Designing a nanobody against a Ligilactobacillus bacteriocin immunity protein

The surface this nanobody covers on the Ligilactobacillus bacteriocin immunity protein is mostly helical, mixing polar, charged and hydrophobic side chains, with an adjoining loop rich in aromatic residues.

Target: MIKSKKYLAAKANELVAAFAKQAPANPNLEEVIKQAQAELEARQIAPQNIVEQLVLDSYRICRLSHLKVNDEAFQLLKEMEALSRERSILPFFRYDPWT

Starting binder: EVQLVESGGGLVQPGRSLTLSCAASGFDVIFFIMGWYRQAPGKQRELVALIRGGRTKYADSVKGRFTISRDNAKNSIYLQMNSLRPEDTALYYCAKFFLSRSDTSPDGVNYWGQGTQVTVSS

Predicted starting complex, target first:
């Protein structure tokens, strides 16, 4: 299923804002959430890449910092992970300048 | 409150070595892309080195001479500068990037340190 870039951006904003409210308190997690919100506002990076990175960083920070993730926050992480795999009407691919 | 504090700059003769340090607070360096930039008088700020996890990247002009490293326990990054040349003279800045950005231009830098001066001259 192909979704518009506008739809994907709106859904990403919704999920990240909800996650910001449910996430455990931690300065590193706060930084990655704030970064994801800034990136979504700038509209320079595809929303799927932004939420993918946020999910990966959140799992890593929570694991290494031994944070407890409540059921609501965990569900939001799963929804963002699913969104990260959505395709858009306009083609895009994840770009990693380190490779 | 994010802070980056550089130290270790100074005046050195060509061919000598110097180690720069950047102590971070308000976040843990292990989770973010960190780097060193430099700015010579009258020039644009340019990338020197980056570190992300176990991966490093260097500007062509410093490859083989400079090494970036990270100490997670001290929450710090370092720049080991060997075989220094007069053209390495610059104000060196520690940089923290937006974590989700793949772009390593100065526009992708989230926070800058104050800078530490390195001067290489006879």
């Amino acid at each position: 299923m192909i979704k518009s870039k506008k739809y994907l951006a709106a859904k990403a904003n919704e999920l990240v804002a909800a996650f910001a409210k449910q996430a455990p308190a931690n300065p590193n997690l706060e930084e990655v959430i704030k970064q994801a919100q800034a990136e979504l506002e700038a509209r320079q990076i595809a929303p799927q890449n932004i939420v993918e990175q946020l999910v990966l960083d959140s799992y890593r920070i929570c694991r290494l910092s031994h944070l407890k993730v409540n059921d609501e926050a965990f569900q939001l992480l799963k929804e963002m992970e699913a969104l990260s795999r959505e395709r858009s009407i306009l083609p895009f691919f994840r770009y990693d300048p380190w490779t | 409150e994010v802070q980056l504090v550089e130290s270790g700059g100074g005046l050195v003769q060509p061919g000598r070595s110097l180690t720069l340090s950047c102590a971070a607070s308000g976040f843990d360096v292990i989770f973010f892309i960190m780097g060193w930039y430099r700015q010579a008088p009258g020039k644009q700020r340019e990338l020197v080195a980056l570190i992300r996890g176990g991966r490093t990247k260097y500007a062509d002009s410093v490859k083989g001479r400079f090494t970036i490293s990270r100490d997670n326990a001290k929450n710090s990054i370092y720049l080991q500068m060997n075989s220094l040349r007069p053209e390495d003279t610059a104000l060196y800045y520690c940089a923290k990037f937006f974590l989700s950005r793949s772009d390593t231009s100065p526009d992708g830098v989230n926070y800058w340190g104050q800078g530490t001066q390195v001067t290489v001259s006879s």

All structures and binding outcomes here come from computation, and none has been measured. Numbering runs sequentially along each chain rather than following an antibody scheme. Target residues are marked as such, and all others belong to the binder. Each mutant is made from, and compared with, the incumbent, the best design so far.

1. Problem: F31 in CDR1 rests against target N28, R60, I61 and L64, and S102 in CDR3 against target Y95 and P97. What follows from F to L at position 31 with S to F at position 102? Solution: The mutant ranks far worse, and its placement is uncertain. Leucine may underfill the helical patch, or phenylalanine may crowd the target's loop.

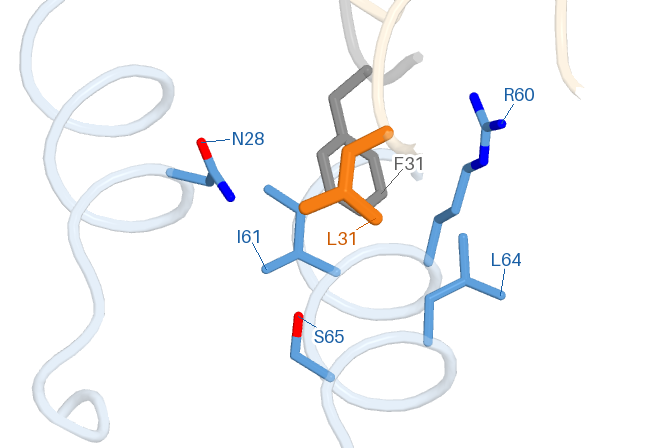
F to L at position 31, with the old side chain gray, the new one orange, and target N28, R60, I61 and L64 blue. The close-ups each come from a single predicted structure, whose polar contacts are dashed; the text counts only contacts that most of the models share.

2. Problem: R52 in CDR2 forms a salt bridge with target D96 and lies against target W98. What if R to D at position 52 accompanies F to L at position 31, on the helical patch? Solution: Predicted affinity decreases sharply. No reliable binding geometry emerges, but aspartate could repel target D96, compounding the loss of the ring.

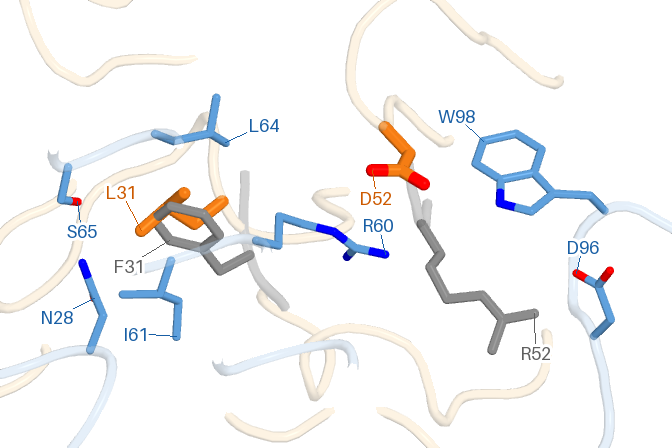
F to L at position 31 and R to D at position 52, with target N28, R60, D96 and W98.

3. Problem: I33 grazes target W98, while S100 hydrogen-bonds to target Q35 and contacts target Q53. How do I to M at position 33 and S to G at position 100 fare? Solution: The pair is expected to hurt. The new contacts are unresolved, though glycine removes a hydroxyl and may loosen CDR3.

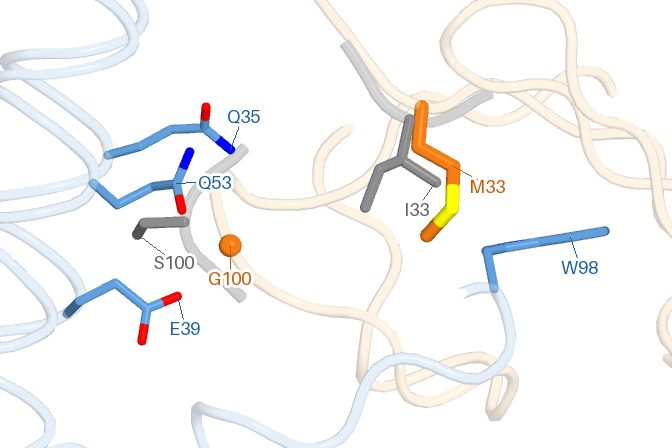
S to G at position 100 and I to M at position 33, with target Q35, Q53 and W98.

4. Problem: In CDR3, K96 forms a salt bridge with target E31, and F98 leans on target Q35. What comes of K to R at position 96 with F to H at position 98? Solution: The ranking is about the same, so the incumbent stays. Arginine preserves the bridge, histidine hydrogen-bonds to target E39, and N110 gains a bond to target Q35, while L50 loses contact with target W98. The gains and losses may cancel.

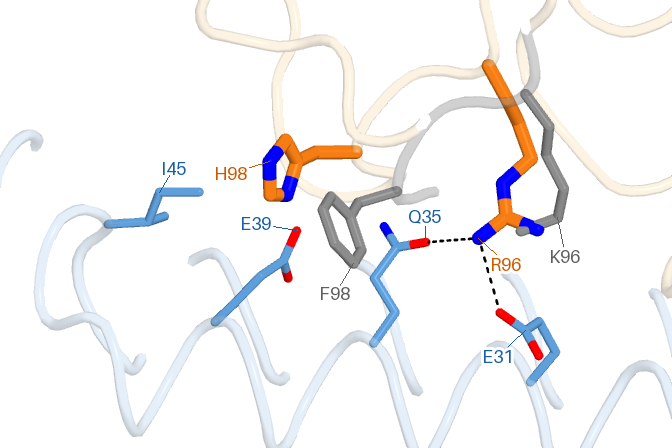
F to H at position 98 and K to R at position 96, with target E31, Q35 and E39.

5. Problem: I33 brushes target W98, and S102 meets target Y95 and P97. What about I to M at position 33 with S to G at position 102? Solution: Predicted affinity is essentially unchanged, and neither substitution is kept. Methionine settles against target P97 and W98, and F97 gains a backbone hydrogen bond with target Q35, perhaps offsetting glycine's fainter contact.

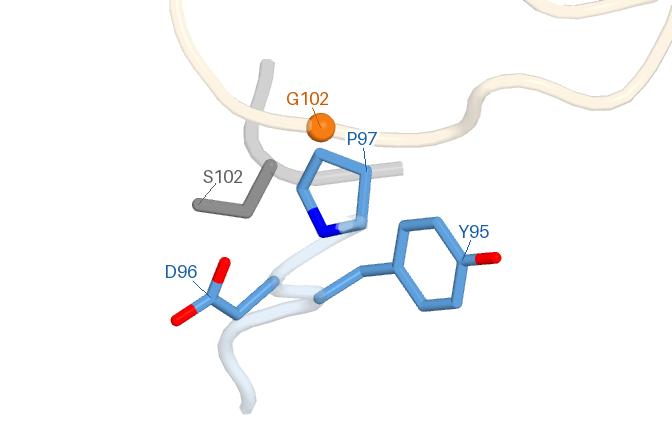
S to G at position 102, with target Y95, D96 and P97.

6. Problem: R52 engages target D96 and W98, and F98 touches target Q35. Where does R to D at position 52 with F to L at position 98 rank? Solution: It ranks worse, without a dependable model of the complex. Charge reversal and the smaller side chain at 98 are both plausible costs.

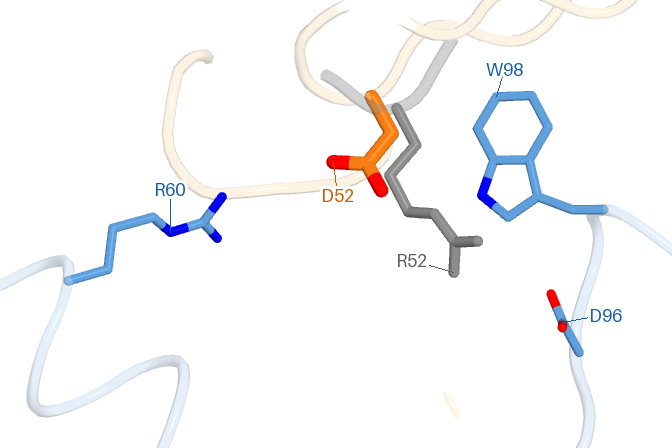
R to D at position 52, with target R60, D96 and W98.

7. Problem: F31 covers the patch around target I61, and S100 bonds to target Q35. What happens with F to L at position 31 and S to G at position 100? Solution: They are expected to hurt greatly, and the binder cannot be placed reliably. The substitution at 31 has now accompanied three different partners in steep declines, which suggests that the ring matters.

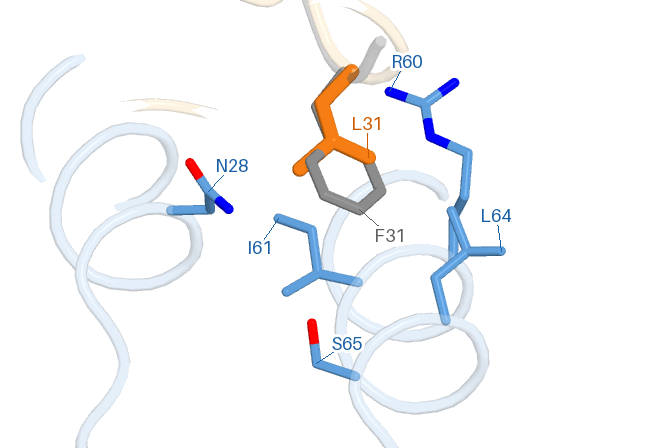
F to L at position 31, with target N28, R60, I61 and L64.

8. Problem: F97 has no consistent target contact, and L99 lies against target D57. What do F to L at position 97 and L to F at position 99 do? Solution: Predicted affinity increases, and this mutant becomes the incumbent. F99 spans target Q35, Q53 and D57, and L97 skims target Q35. K96 gains a hydrogen bond to target Q35 and F98 reaches target E39, though S102 eases off target Y95. Broader coverage of the helices may explain the gain.

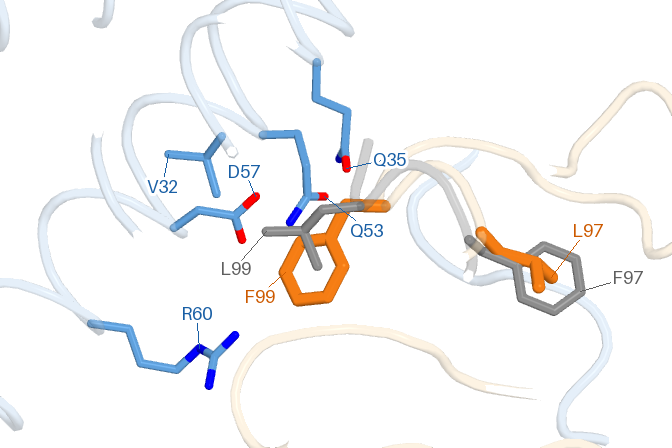
L to F at position 99 and F to L at position 97, with target Q35, Q53 and D57.

9. Problem: I30 now only brushes target R60, as S102 does target F93 and Y95. How does I to S at position 30 with S to G at position 102 compare? Solution: It ranks far worse. S30 still grazes target R60, and G102 grazes target Y95 and P97, so the contacts do not explain the drop.

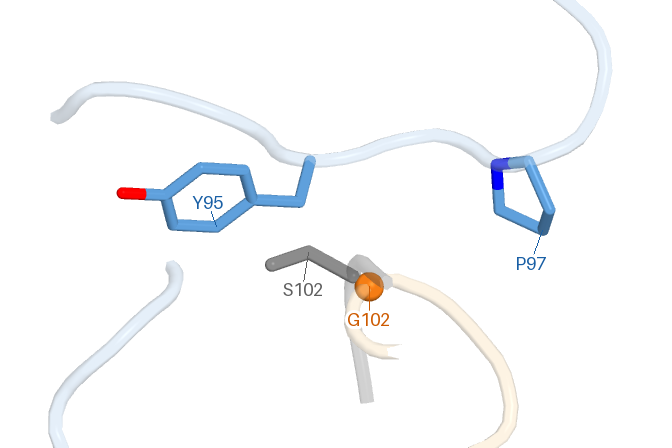
S to G at position 102, with target Y95 and P97 and the old binder overlaid on the new pose.

10. Problem: F32 sits against target E31 and V32, while Y111 lightly touches target E31. What results from F to Y at position 32 with Y to M at position 111? Solution: Predicted affinity decreases steeply, leaving the geometry uncertain. The added hydroxyl at 32 may fit poorly against the helix, although position 111 could contribute.

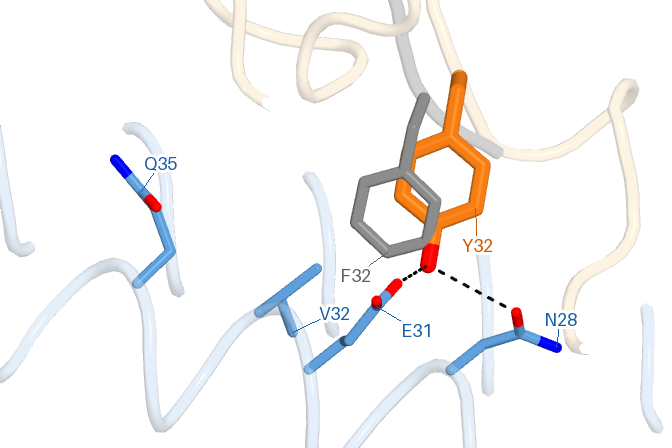
F to Y at position 32, with target N28, E31, V32 and Q35.

11. Problem: F31 occupies its patch and makes a backbone hydrogen bond with target R60, while Y111 skims target E31. What of F to Y at position 31 with Y to K at position 111? Solution: This mutant ranks far worse, with no trustworthy contacts to inspect. A hydroxyl may be unwelcome near hydrophobic target I61 and L64, and Y111 may help support CDR3.

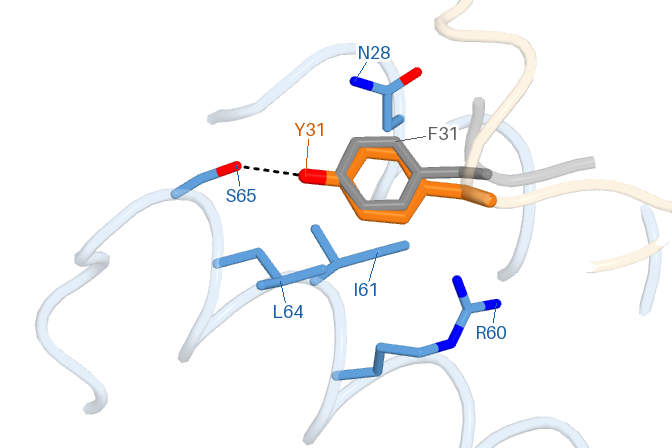
F to Y at position 31, with target N28, R60, I61 and L64.

12. Problem: D28 hydrogen-bonds to target N28 and nestles against it, while F99 spans target Q35, Q53 and D57. How do D to T at position 28 and F to Y at position 99 fare? Solution: Together they are expected to hurt. T28 keeps the hydrogen bonds but fits less closely, and Y99 bonds to target Q53 but leaves target Q35. The lost packing may outweigh the new bond.

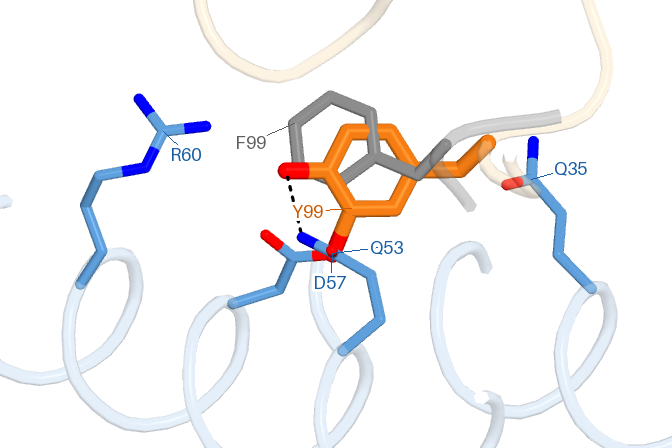
F to Y at position 99, with target Q35, Q53 and D57.

13. Problem: F32 contacts target E31 and V32, and T56 just reaches target W98. What if F to Y at position 32 comes with T to I at position 56? Solution: A large decrease in predicted affinity follows, and the binding mode is unclear. Two such results with different partners cast suspicion on tyrosine at 32, without isolating it.

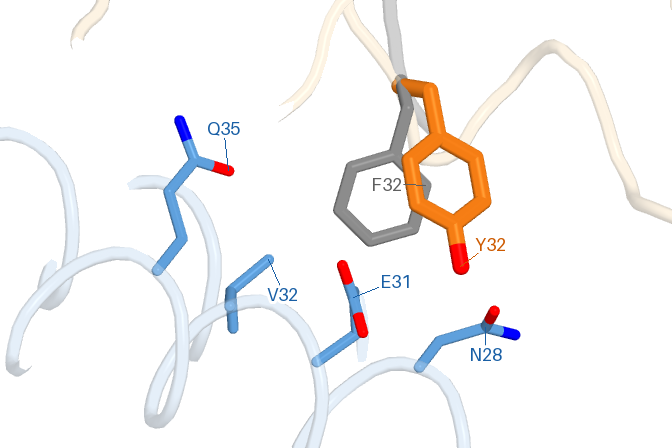
F to Y at position 32, with target E31 and V32 and their neighbours.

14. Problem: F31 lies by target I61 and L64, and F99 by target Q35, Q53 and D57. Where do F to I at position 31 and F to L at position 99 leave the design? Solution: It ranks far worse and has no well-defined placement. Leucine at 99 gave a defined interface in the starting binder, so losing the ring at 31 is probably the larger cost.

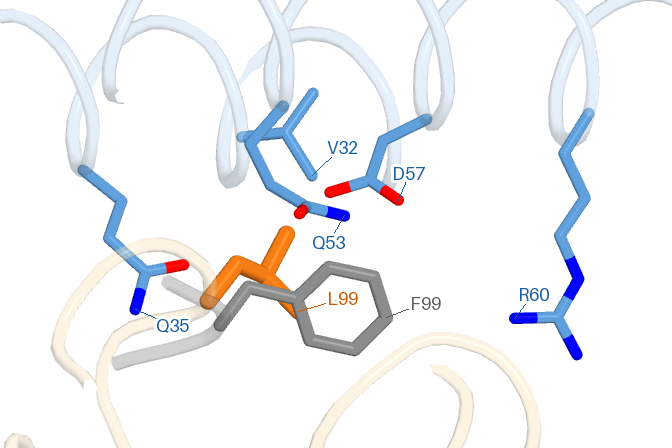
F to L at position 99, with target Q35, Q53 and D57.

15. Problem: R52 pairs with target D96 and flanks target W98, while S102 grazes target F93 and Y95. What follows from R to N at position 52 with S to I at position 102? Solution: Predicted affinity decreases. N52 retains contact with target W98, and I102 fits against target Y95, D96 and P97, but this apparently cannot replace the salt bridge.

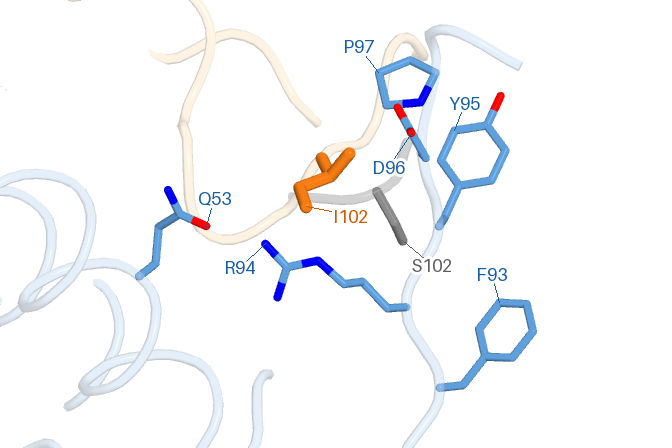
S to I at position 102, with target F93, Y95, D96 and P97.

16. Problem: F31 meets target N28, R60, I61 and L64, and R52 meets target D96 and W98. What about F to Y at position 31 with R to H at position 52? Solution: The combination ranks worse. Y31 keeps the backbone bond with target R60 but no longer packs against it, H52 touches target W98 without a salt bridge, and R101 slips off target I45. Either substitution could be responsible.

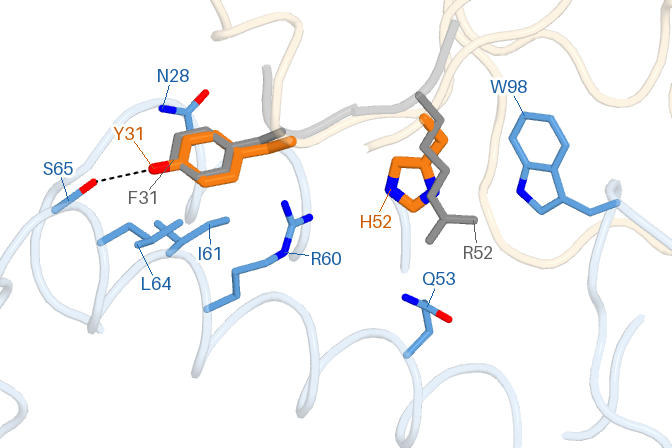
F to Y at position 31 and R to H at position 52, with target N28, R60, I61, L64 and W98.

17. Problem: F99 covers target Q35, Q53 and D57, and N110 brushes target E31 and Q35. What comes of F to S at position 99 with N to D at position 110? Solution: Predicted affinity increases greatly, making this the incumbent. S99 hydrogen-bonds to target Q35 and D57 while staying against target Q53. D110 and the L97 backbone also bond to target Q35, and S102 regains target Y95. This network seems to outweigh the like charges of D110 and target E31, along with K96's lost packing against target E31 and bond to target Q35, and T104's lost contact with target P97.

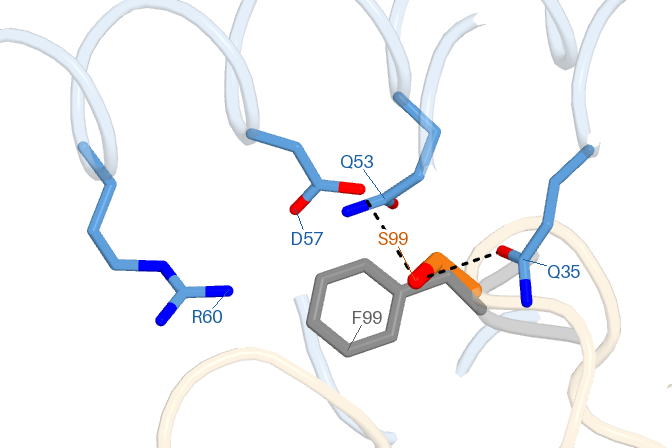
F to S at position 99, with target Q35, Q53 and D57.

18. Problem: G26 skims target P27 and E31, while F31 rests on target N28, I61 and L64 with a backbone bond to target R60. How do G to S at position 26 and F to L at position 31 fare? Solution: They are expected to hurt badly. S26 grazes target P27, and L31 contacts target N28 and R60 but loses the hydrophobic pair and the backbone bond. F32 and L97 also lose contacts, although K96 regains some. Leucine probably lacks the ring's reach.

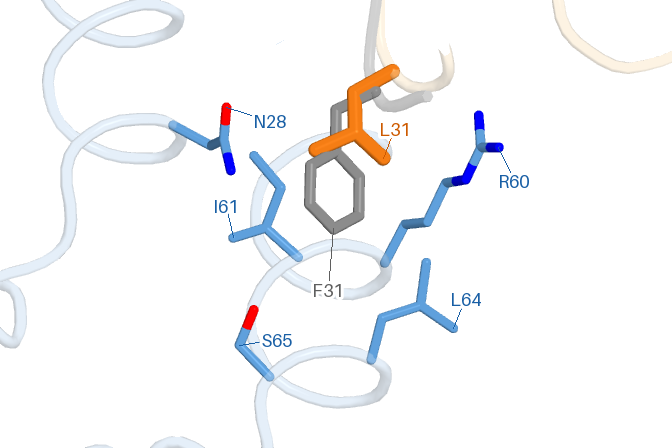
F to L at position 31, with target N28, R60, I61 and L64.

19. Problem: K57 lies along target W98, and F98 against target Q35 and E39. What happens with K to F at position 57 and F to Q at position 98? Solution: The mutant ranks far worse. F57 still meets target W98, but Q98 keeps only target Q35. L97, S99 and R101 each lose a contact too, suggesting that CDR3 sits less snugly.

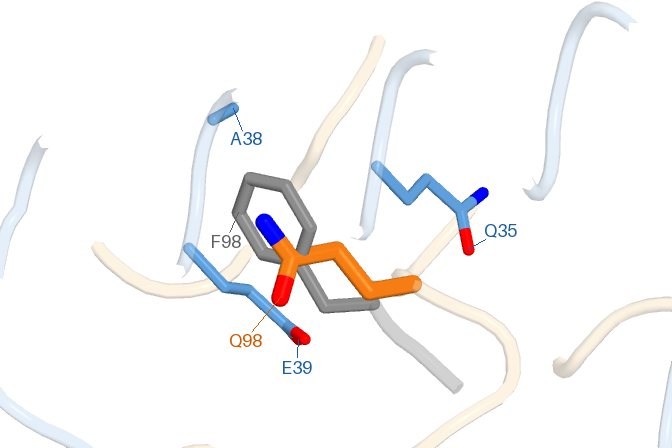
F to Q at position 98, with target Q35, A38 and E39.

The best design is mutant 17, which ranks far better than the start and has a confidently modelled interface. Relative to the start, it carries F to L at position 97, L to S at position 99 and N to D at position 110.

Final binder: EVQLVESGGGLVQPGRSLTLSCAASGFDVIFFIMGWYRQAPGKQRELVALIRGGRTKYADSVKGRFTISRDNAKNSIYLQMNSLRPEDTALYYCAKLFSSRSDTSPDGVDYWGQGTQVTVSS

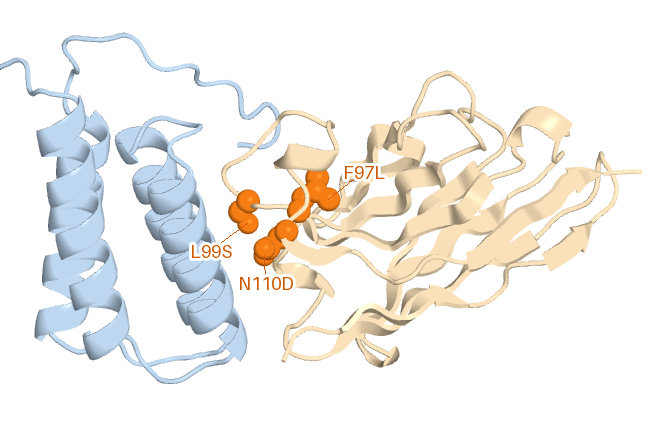
The final complex, with the target pale blue, the binder pale orange and the side chains that differ from the start as orange spheres.

Against this target, the predictions favor phenylalanine at binder positions 31 and 32, covering target I61 and L64 and target E31 and V32, respectively. In CDR2 they favor arginine at 52, which joins L50, R55 and K57 around target W98 and reaches an aspartate, target D96 earlier and target D57 in the final model. In CDR3 they favor hydrogen bonds to target Q35 from a small polar S99, D110 and the L97 backbone, with an aromatic F98 alongside. Positive side chains at 96 and 101 pair with target E31 and E39.

The predictions disfavor aliphatic residues at 31, tyrosine at 31 or 32, loss of the positive charge at 52, and glycine at 100. Because every mutant carries two substitutions, each of these single-position preferences remains an inference.